A tyrosine set in a helix among glutamates, with a methionine one turn away, marks the site on this target, a PIN domain-containing protein from Bacteroidota. The binder is a 68-residue minibinder with three helices. All structures and effects here come from a structure prediction model, and real binding may differ.

Target sequence: MNNIIVDSGFWYALYDQRDQYHSEANELAEYLEMGNIVMPFPTLYESINTRFTRRVDWMKEFERLLSLTNVQLIDDAEYKDFALNHSFETTLLFNRPISLVDSVIRAMLDDNNLKIDYLLSFNVGDFIDICQRRNIAIMK

Starting binder: HVVTKAEFLLGAARSILNSDDPLAPAMMRAVARAYRKLRLVTTDPADLDRLDRTLDLIDQFRRKLAAQ

Co-folded model of the target and the binder:
């Protein structure tokens, strides 16, 4: 089964018809039905924010999605120290601003035990280096 | 990118073929439908040729499942 990590931006693109990637996200949602969705729990903090909660229709659909048998919520406890240091290091030493949540995603992409095959993201620049090193294909 | 999506669908097809899931034939038909949709939006002739060869392989998988 294809193991897929999905970033927060995809969910906004899928549910918000005004999003510039809405059409692409709808197409890619069909692919998610054919794989195993590995969802880093911290992406929920970015997805289910105040703006998102004001759309009852978005909340209902996301609740249904999270209940699906092909969706696995993955705790970030073992990645927190790495992710925090990574965000500061890439931003301050390498002039590459990478958010804390994106740093968790990068740590999970680099984790051999998760065996990630695909990343679903419209933000290629934040992930292309780790994905190439790990032979992970980015679907956009 | 067409190549990434085609490889995803082929990987899904291979996983379905190797599964013991009683819904495998229906799942394989869904993969084939997604492949055909990908073909409809593809304009590059080299990509179209690649997609047609992969569709032949997926049809072989469907026939293998039907023979079980």
């Amino acid at each position: 089964m294809n193991n897929i990590i999905v970033d927060s931006g995809f969910w906004y693109a899928l549910y918000d018809q005004r999003d510039q990637y809405h059409s692409e996200a709808n197409e890619l949602a069909e692919y998610l039905e054919m794989g195993n969705i590995v969802m880093p729990f911290p992406t929920l903090y970015e997805s289910i924010n105040t703006r998102f909660t004001r759309r009852v229709d978005w909340m209902k659909e996301f609740e249904r999605l999270l209940s699906l048998t092909n969706v696995q919520l993955i705790d970030d406890a073992e990645y927190k120290d790495f992710a925090l240091n990574h965000s500061f290091e890439t931003t301050l030493l390498f002039n590459r601003p990478i958010s804390l949540v994106d740093s968790v995603i990068r740590a999970m992409l680099d984790d051999n035990n998760l065996k990630i095959d695909y990343l679903l993201s419209f933000n290629v620049g934040d992930f292309i280096d780790i994905c190439q090193r790990r032979n992970i294909a980015i679907m956009k | 990118h067409v190549v990434t999506k085609a490889e995803f669908l082929l990987g899904a097809a291979r996983s379905i073929l190797n599964s013991d899931d009683p819904l495998a034939p229906a799942m394989m038909r869904a993969v084939a439908r997604a492949y055909r949709k990908l073909r409809l939006v593809t304009t590059d002739p080299a990509d179209l040729d690649r997609l047609d060869r992969t569709l032949d392989l997926i049809d072989q998988f469907r026939r293998k499942l039907a023979a079980q």

In the binder's first helix, F8 lies among target N2, I4, Y31, M34, Y118 and M139, with backbone hydrogen bonds to N2 and Y118. Binder K5 and L9 rest against target Y31, and binder S15 hydrogen-bonds to the backbone of target M1. From the second helix, binder V31 and A34 meet target M34. Salt bridges join binder K5 to target E27 and binder K37 to target E30. Each variant is built on and compared with the working design, initially this sequence. All edits are to the binder.

The first variant combines F8W, which enlarges the enclosed ring, with K37M, which replaces the lysine paired with target E30. Predicted affinity decreases sharply, and both edits are dropped. The binder can no longer be placed reliably on the target. Crowding, the lost charge or both could be responsible.

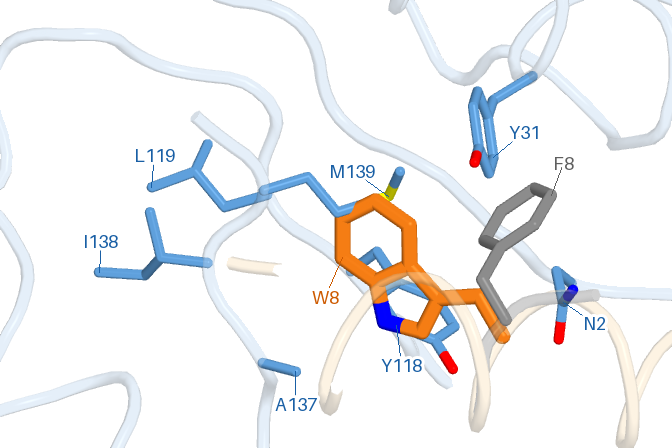
F8W laid onto the earlier pose, with the old side chain gray, the new one orange and target residues, including Y31, Y118 and M139, blue. In every panel, a dashed line is a polar contact in that particular model; the discussion ignores those that don't recur across predictions.

G11D replaces a first-helix glycine that grazes target N2, while A67R alters a third-helix residue off the interface. The score is essentially unchanged, so neither is kept. Binder D11 gains a hydrogen bond to target Y118, perhaps repaying only the cost of stripping water from its carboxylate, and binder R67 finds no partner.

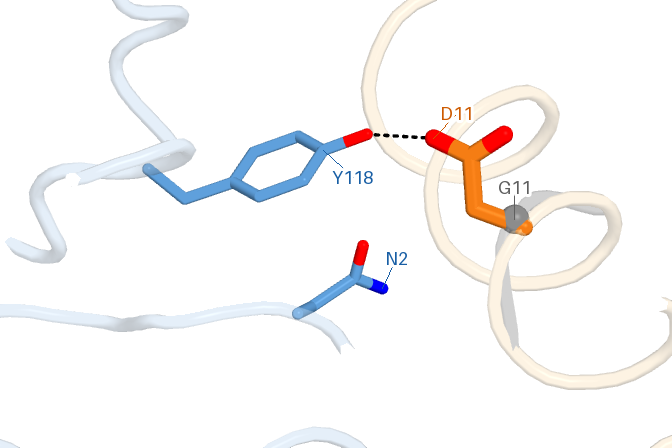
G11D beside target N2 and Y118.

Next come H1K, at a terminal residue that brushes target K140, and K5R, at the lysine touching target E27 and Y31. This variant is predicted to bind more tightly and becomes the working design. Binder R5 keeps both contacts, reaches target L28 and hydrogen-bonds to the backbone of target K140, whereas binder K1 only skims E27 and K140. Arginine's reach may help, as may extra positive charge near the glutamate, but the two edits cannot be separated here.

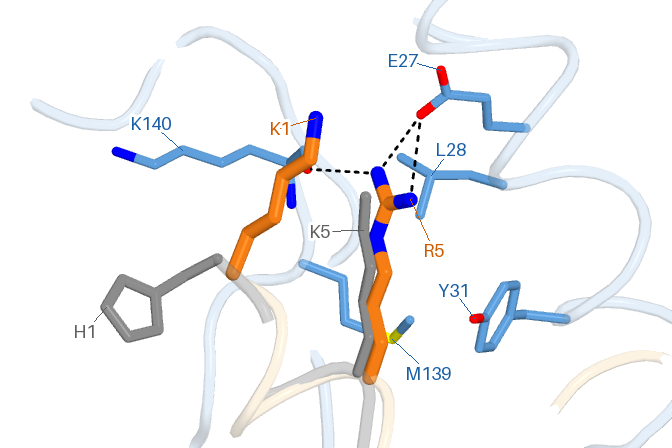
K5R and H1K with target E27, L28, Y31, M139 and K140.

R5Y puts an aromatic ring in place of that arginine, the partner of target E27. The result is inferior by the score, and arginine stays. Tyrosine retains the contacts with target L28, Y31 and the K140 backbone and adds M139, but the salt bridge is gone. The added packing apparently cannot replace the charge pair.

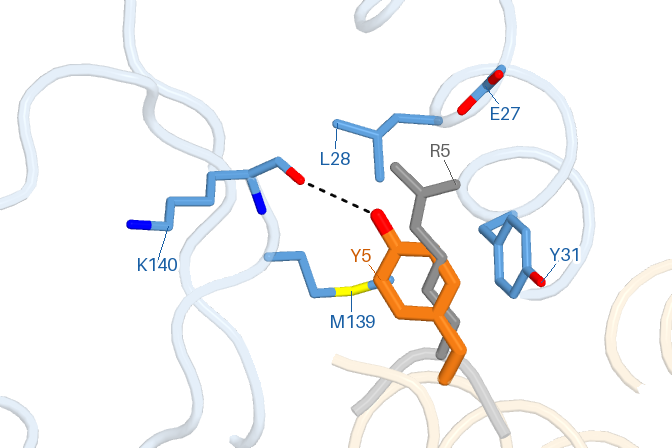
R5Y among target E27, L28, Y31, M139 and K140.

A46D changes a third-helix alanine that has no lasting contact with the target. Predicted affinity holds about level, and the edit is set aside. The aspartate also stays off the interface.

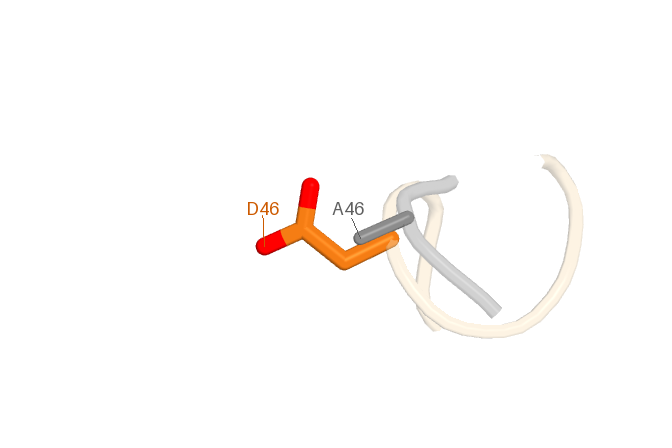
A46D, with no target residue near enough to draw.

M27F in the second helix and R50F in the third both replace residues that do not consistently reach the target. The variant scores much like the working design and is not adopted. Binder F27 now lies against target M1 and M34, while F50 stays clear, so this extra hydrophobic contact brings no evident gain.

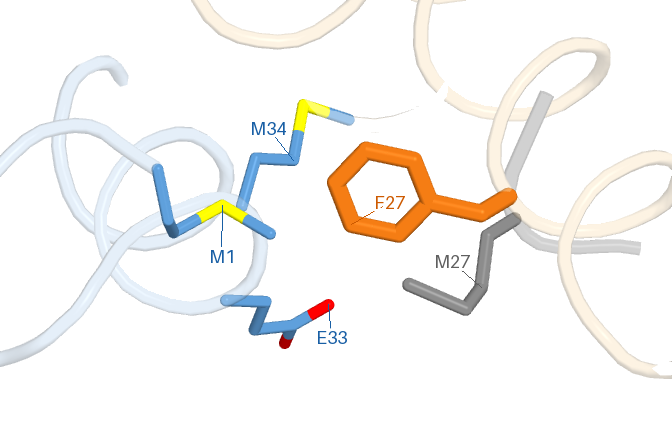
M27F near target M1, E33 and M34.

R5L replaces the arginine bridging to target E27, and V31I enlarges a valine resting on target M34. Binding is predicted to be weaker, and the pair is discarded. Binder I31 still meets M34. Binder L5 touches target L28 and Y31 but loses the salt bridge and the hydrogen bond to K140. As with tyrosine, the missing charge is a likely cause, though V31I may contribute.

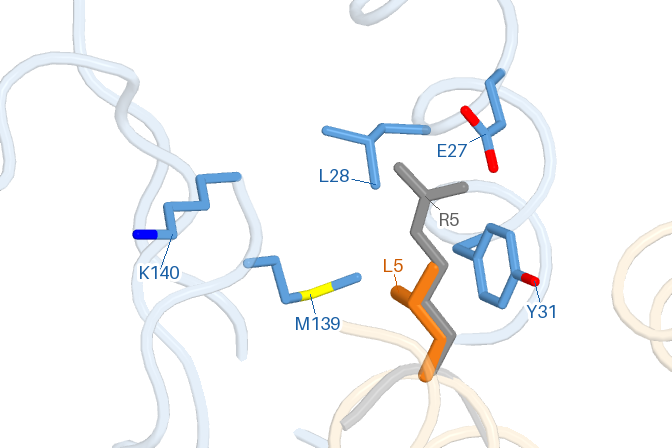
R5L with target E27, L28, Y31, M139 and K140.

R5V and F8W together alter the partner of target E27 and the ring lying between target Y31 and Y118. By the score this variant is far inferior, and it is left behind. No dependable pose emerges. It shares tryptophan with the first variant, which casts suspicion on the larger ring, but each also removes a salt-bridging residue.

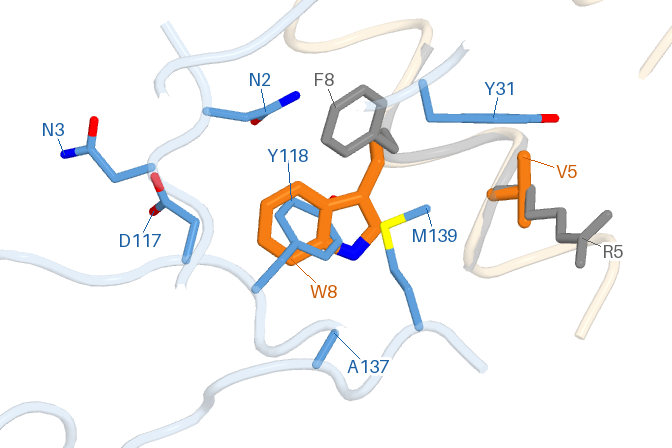
F8W and R5V laid onto the earlier pose, near target N2, Y31, Y118 and M139.

L65R places a charge on the third helix, at a leucine with no regular target contact. Predicted affinity increases greatly, making this the working design. Binder R65 does not engage the target either, yet the pose shifts. Binder K1 now forms a backbone-to-backbone hydrogen bond with target I138, and binder V2 settles against target V124 and K140. The binder gives up the contact of T4 with target Y118, along with the hydrogen bonds from R5 to target K140 and from F8 to target N2. The newly seated N-terminus may account for the gain, but the contacts do not explain how this edit brings it about.

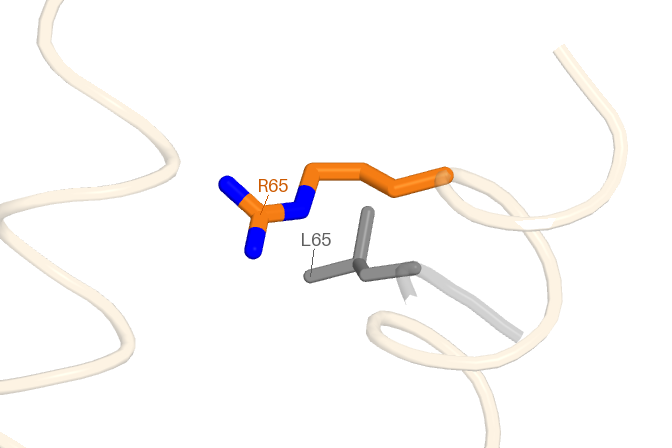
L65R, with no target residue within drawing range.

F8W is now made alone, in a pose where the phenylalanine touches target I4, Y31, M34, Y118 and M139. The variant is predicted to bind more weakly, so phenylalanine remains. Tryptophan keeps all those neighbors except M34. Binder G11 and A12 gain contacts with target N2 and M34, respectively, but binder V3, R5 and A30 lose theirs with target Y118, L28 and M34. The bigger ring seems to fit only by disturbing the packing around it.

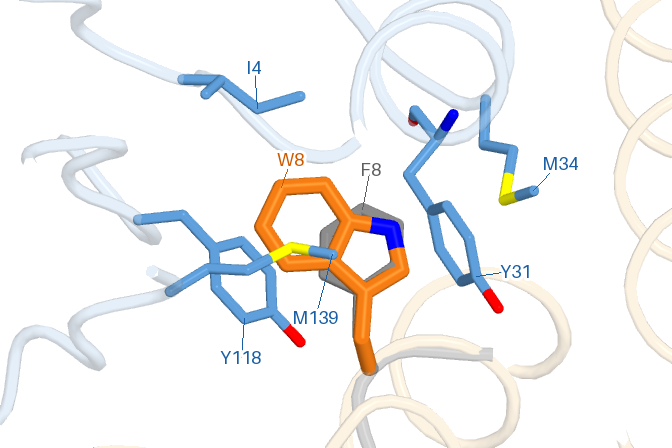
F8W among target I4, Y31, M34, Y118 and M139.

A34Y enlarges a second-helix alanine that now sits against target E30 and Y31. A large decrease in predicted affinity follows, and the edit is rejected. The new tyrosine touches target E30 and M34 but not Y31. A small side chain probably lets the two helices approach closely.

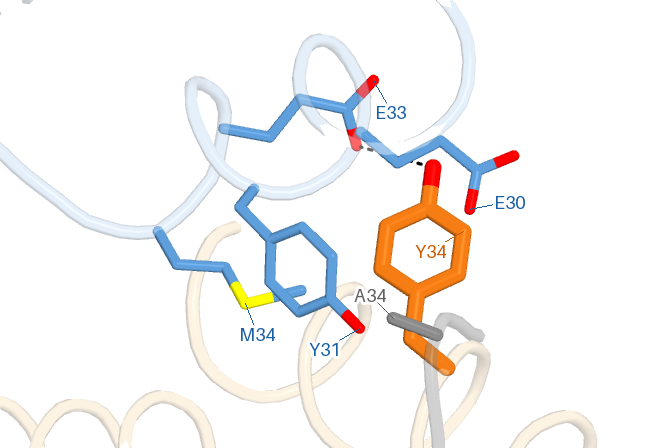
A34Y facing target E30, Y31, E33 and M34.

K1Q changes the residue bonded to the backbone of target I138, and R5K the one touching target E27, L28 and Y31. The score hardly moves, and the working design stands. Binder Q1 keeps the backbone bond, which needs no particular side chain, and binder K5 keeps the salt bridge and the Y31 contact. Binder A34 slips away from target E30 at no apparent cost.

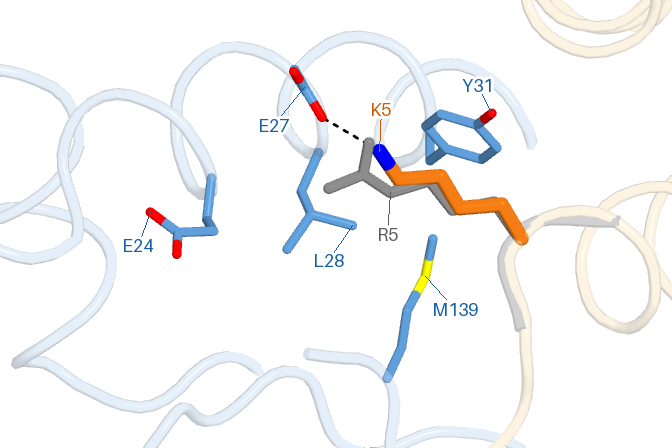
R5K with target E24, E27, L28, Y31 and M139.

A24G removes a second-helix methyl group in only faint contact with target M1. Predicted affinity decreases steeply, so alanine is retained. Binder K1 and V2 lose their hold on target I138, V124 and K140, while binder T4 and F8 regain earlier contacts with target Y118 and N2. Glycine may loosen the helix and let the binder slide back toward its former pose.

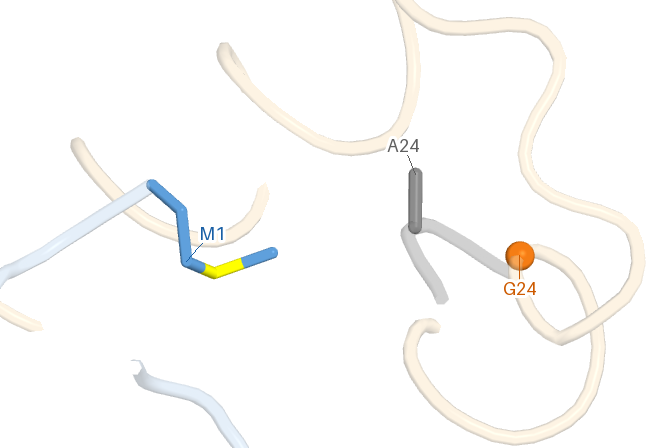
A24G beside target M1.

L9F alters a leucine lying on target Y31 and M34, and L23V shortens one lying on target T69 and N70. Predicted binding is about the same, and neither edit is carried forward. Binder F9 keeps the same partners, while V23 merely grazes target M1. Binder G11 gains a backbone hydrogen bond to target N2, and binder A30 and A34 lose target M34 and Y31, respectively. These changes may roughly cancel.

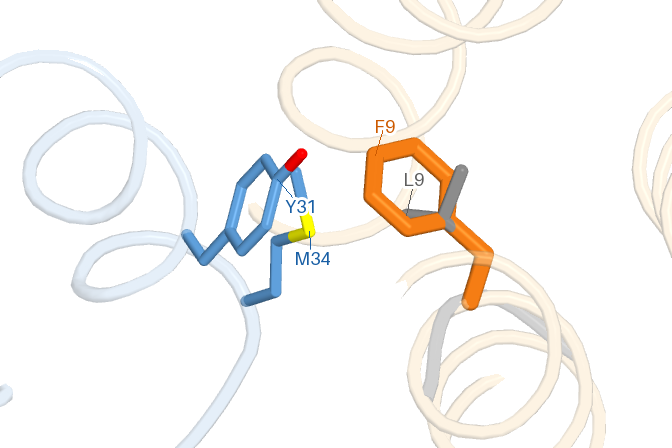
L9F against target Y31 and M34.

R5K alone revisits the arginine that touches target E27, L28 and Y31. There is little change in predicted affinity, and arginine stays. Lysine loses L28 but preserves the salt bridge and the Y31 contact. In this pose, a long, positively charged side chain of either kind appears sufficient.

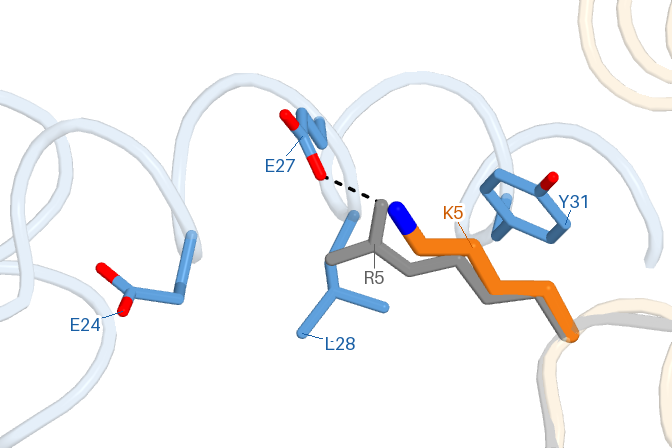
R5K near target E24, E27, L28 and Y31.

K37Q neutralizes the second-helix lysine paired with target E30. The variant is predicted to bind much more weakly and is not kept. Glutamine makes no persistent contact. Binder K1 and V2 also release target I138, V124 and K140, while binder F8 recovers its backbone bonds to target N2 and Y118. The salt bridge probably helps hold the whole pose, and its loss may also have hurt the K37M variant.

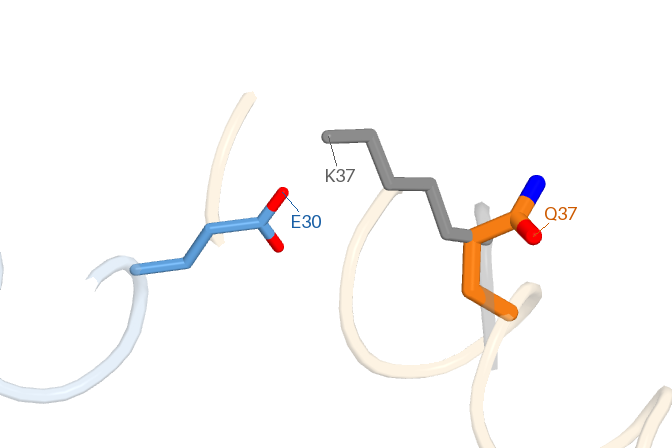
K37Q opposite target E30.

The best design overall carries H1K, K5R and L65R. It is far superior to the start by the score, and its interface is predicted with confidence.

Final binder: KVVTRAEFLLGAARSILNSDDPLAPAMMRAVARAYRKLRLVTTDPADLDRLDRTLDLIDQFRRKRAAQ

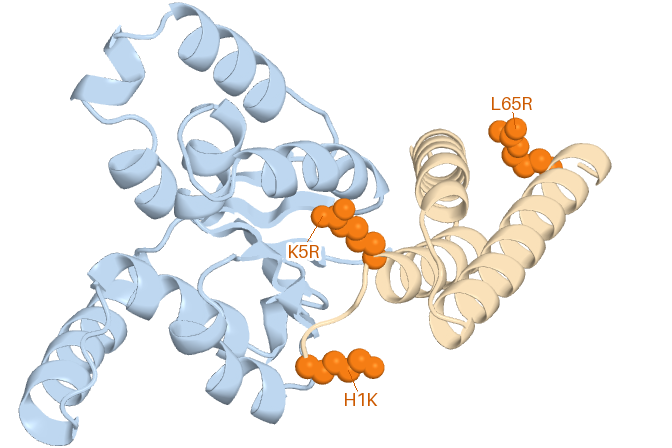
The final complex, with the target pale blue, the binder pale orange and side chains that differ from the start as orange spheres.

For this target, the predictions favor a hydrophobic center flanked by positive charges. Binder F8 fills the space among target I4, Y31, M34, Y118 and M139, with binder L9, M27, A30 and V31 covering more of target M34. Binder position 5 calls for arginine or lysine to meet target E27, and position 37 does best with lysine against target E30. Binder R33 also pairs with target E33, though no edit tests it.

The favored pose lays the backbone of binder residues 1 and 3 along target I138, with binder V2 against target V124 and K140. It appears with arginine at binder position 65, outside the interface, so edits away from the target can matter too. The predictions favor alanine at binder positions 24 and 34, and argue against glycine at 24, tyrosine at 34, tryptophan at 8 and uncharged replacements at 5 or 37.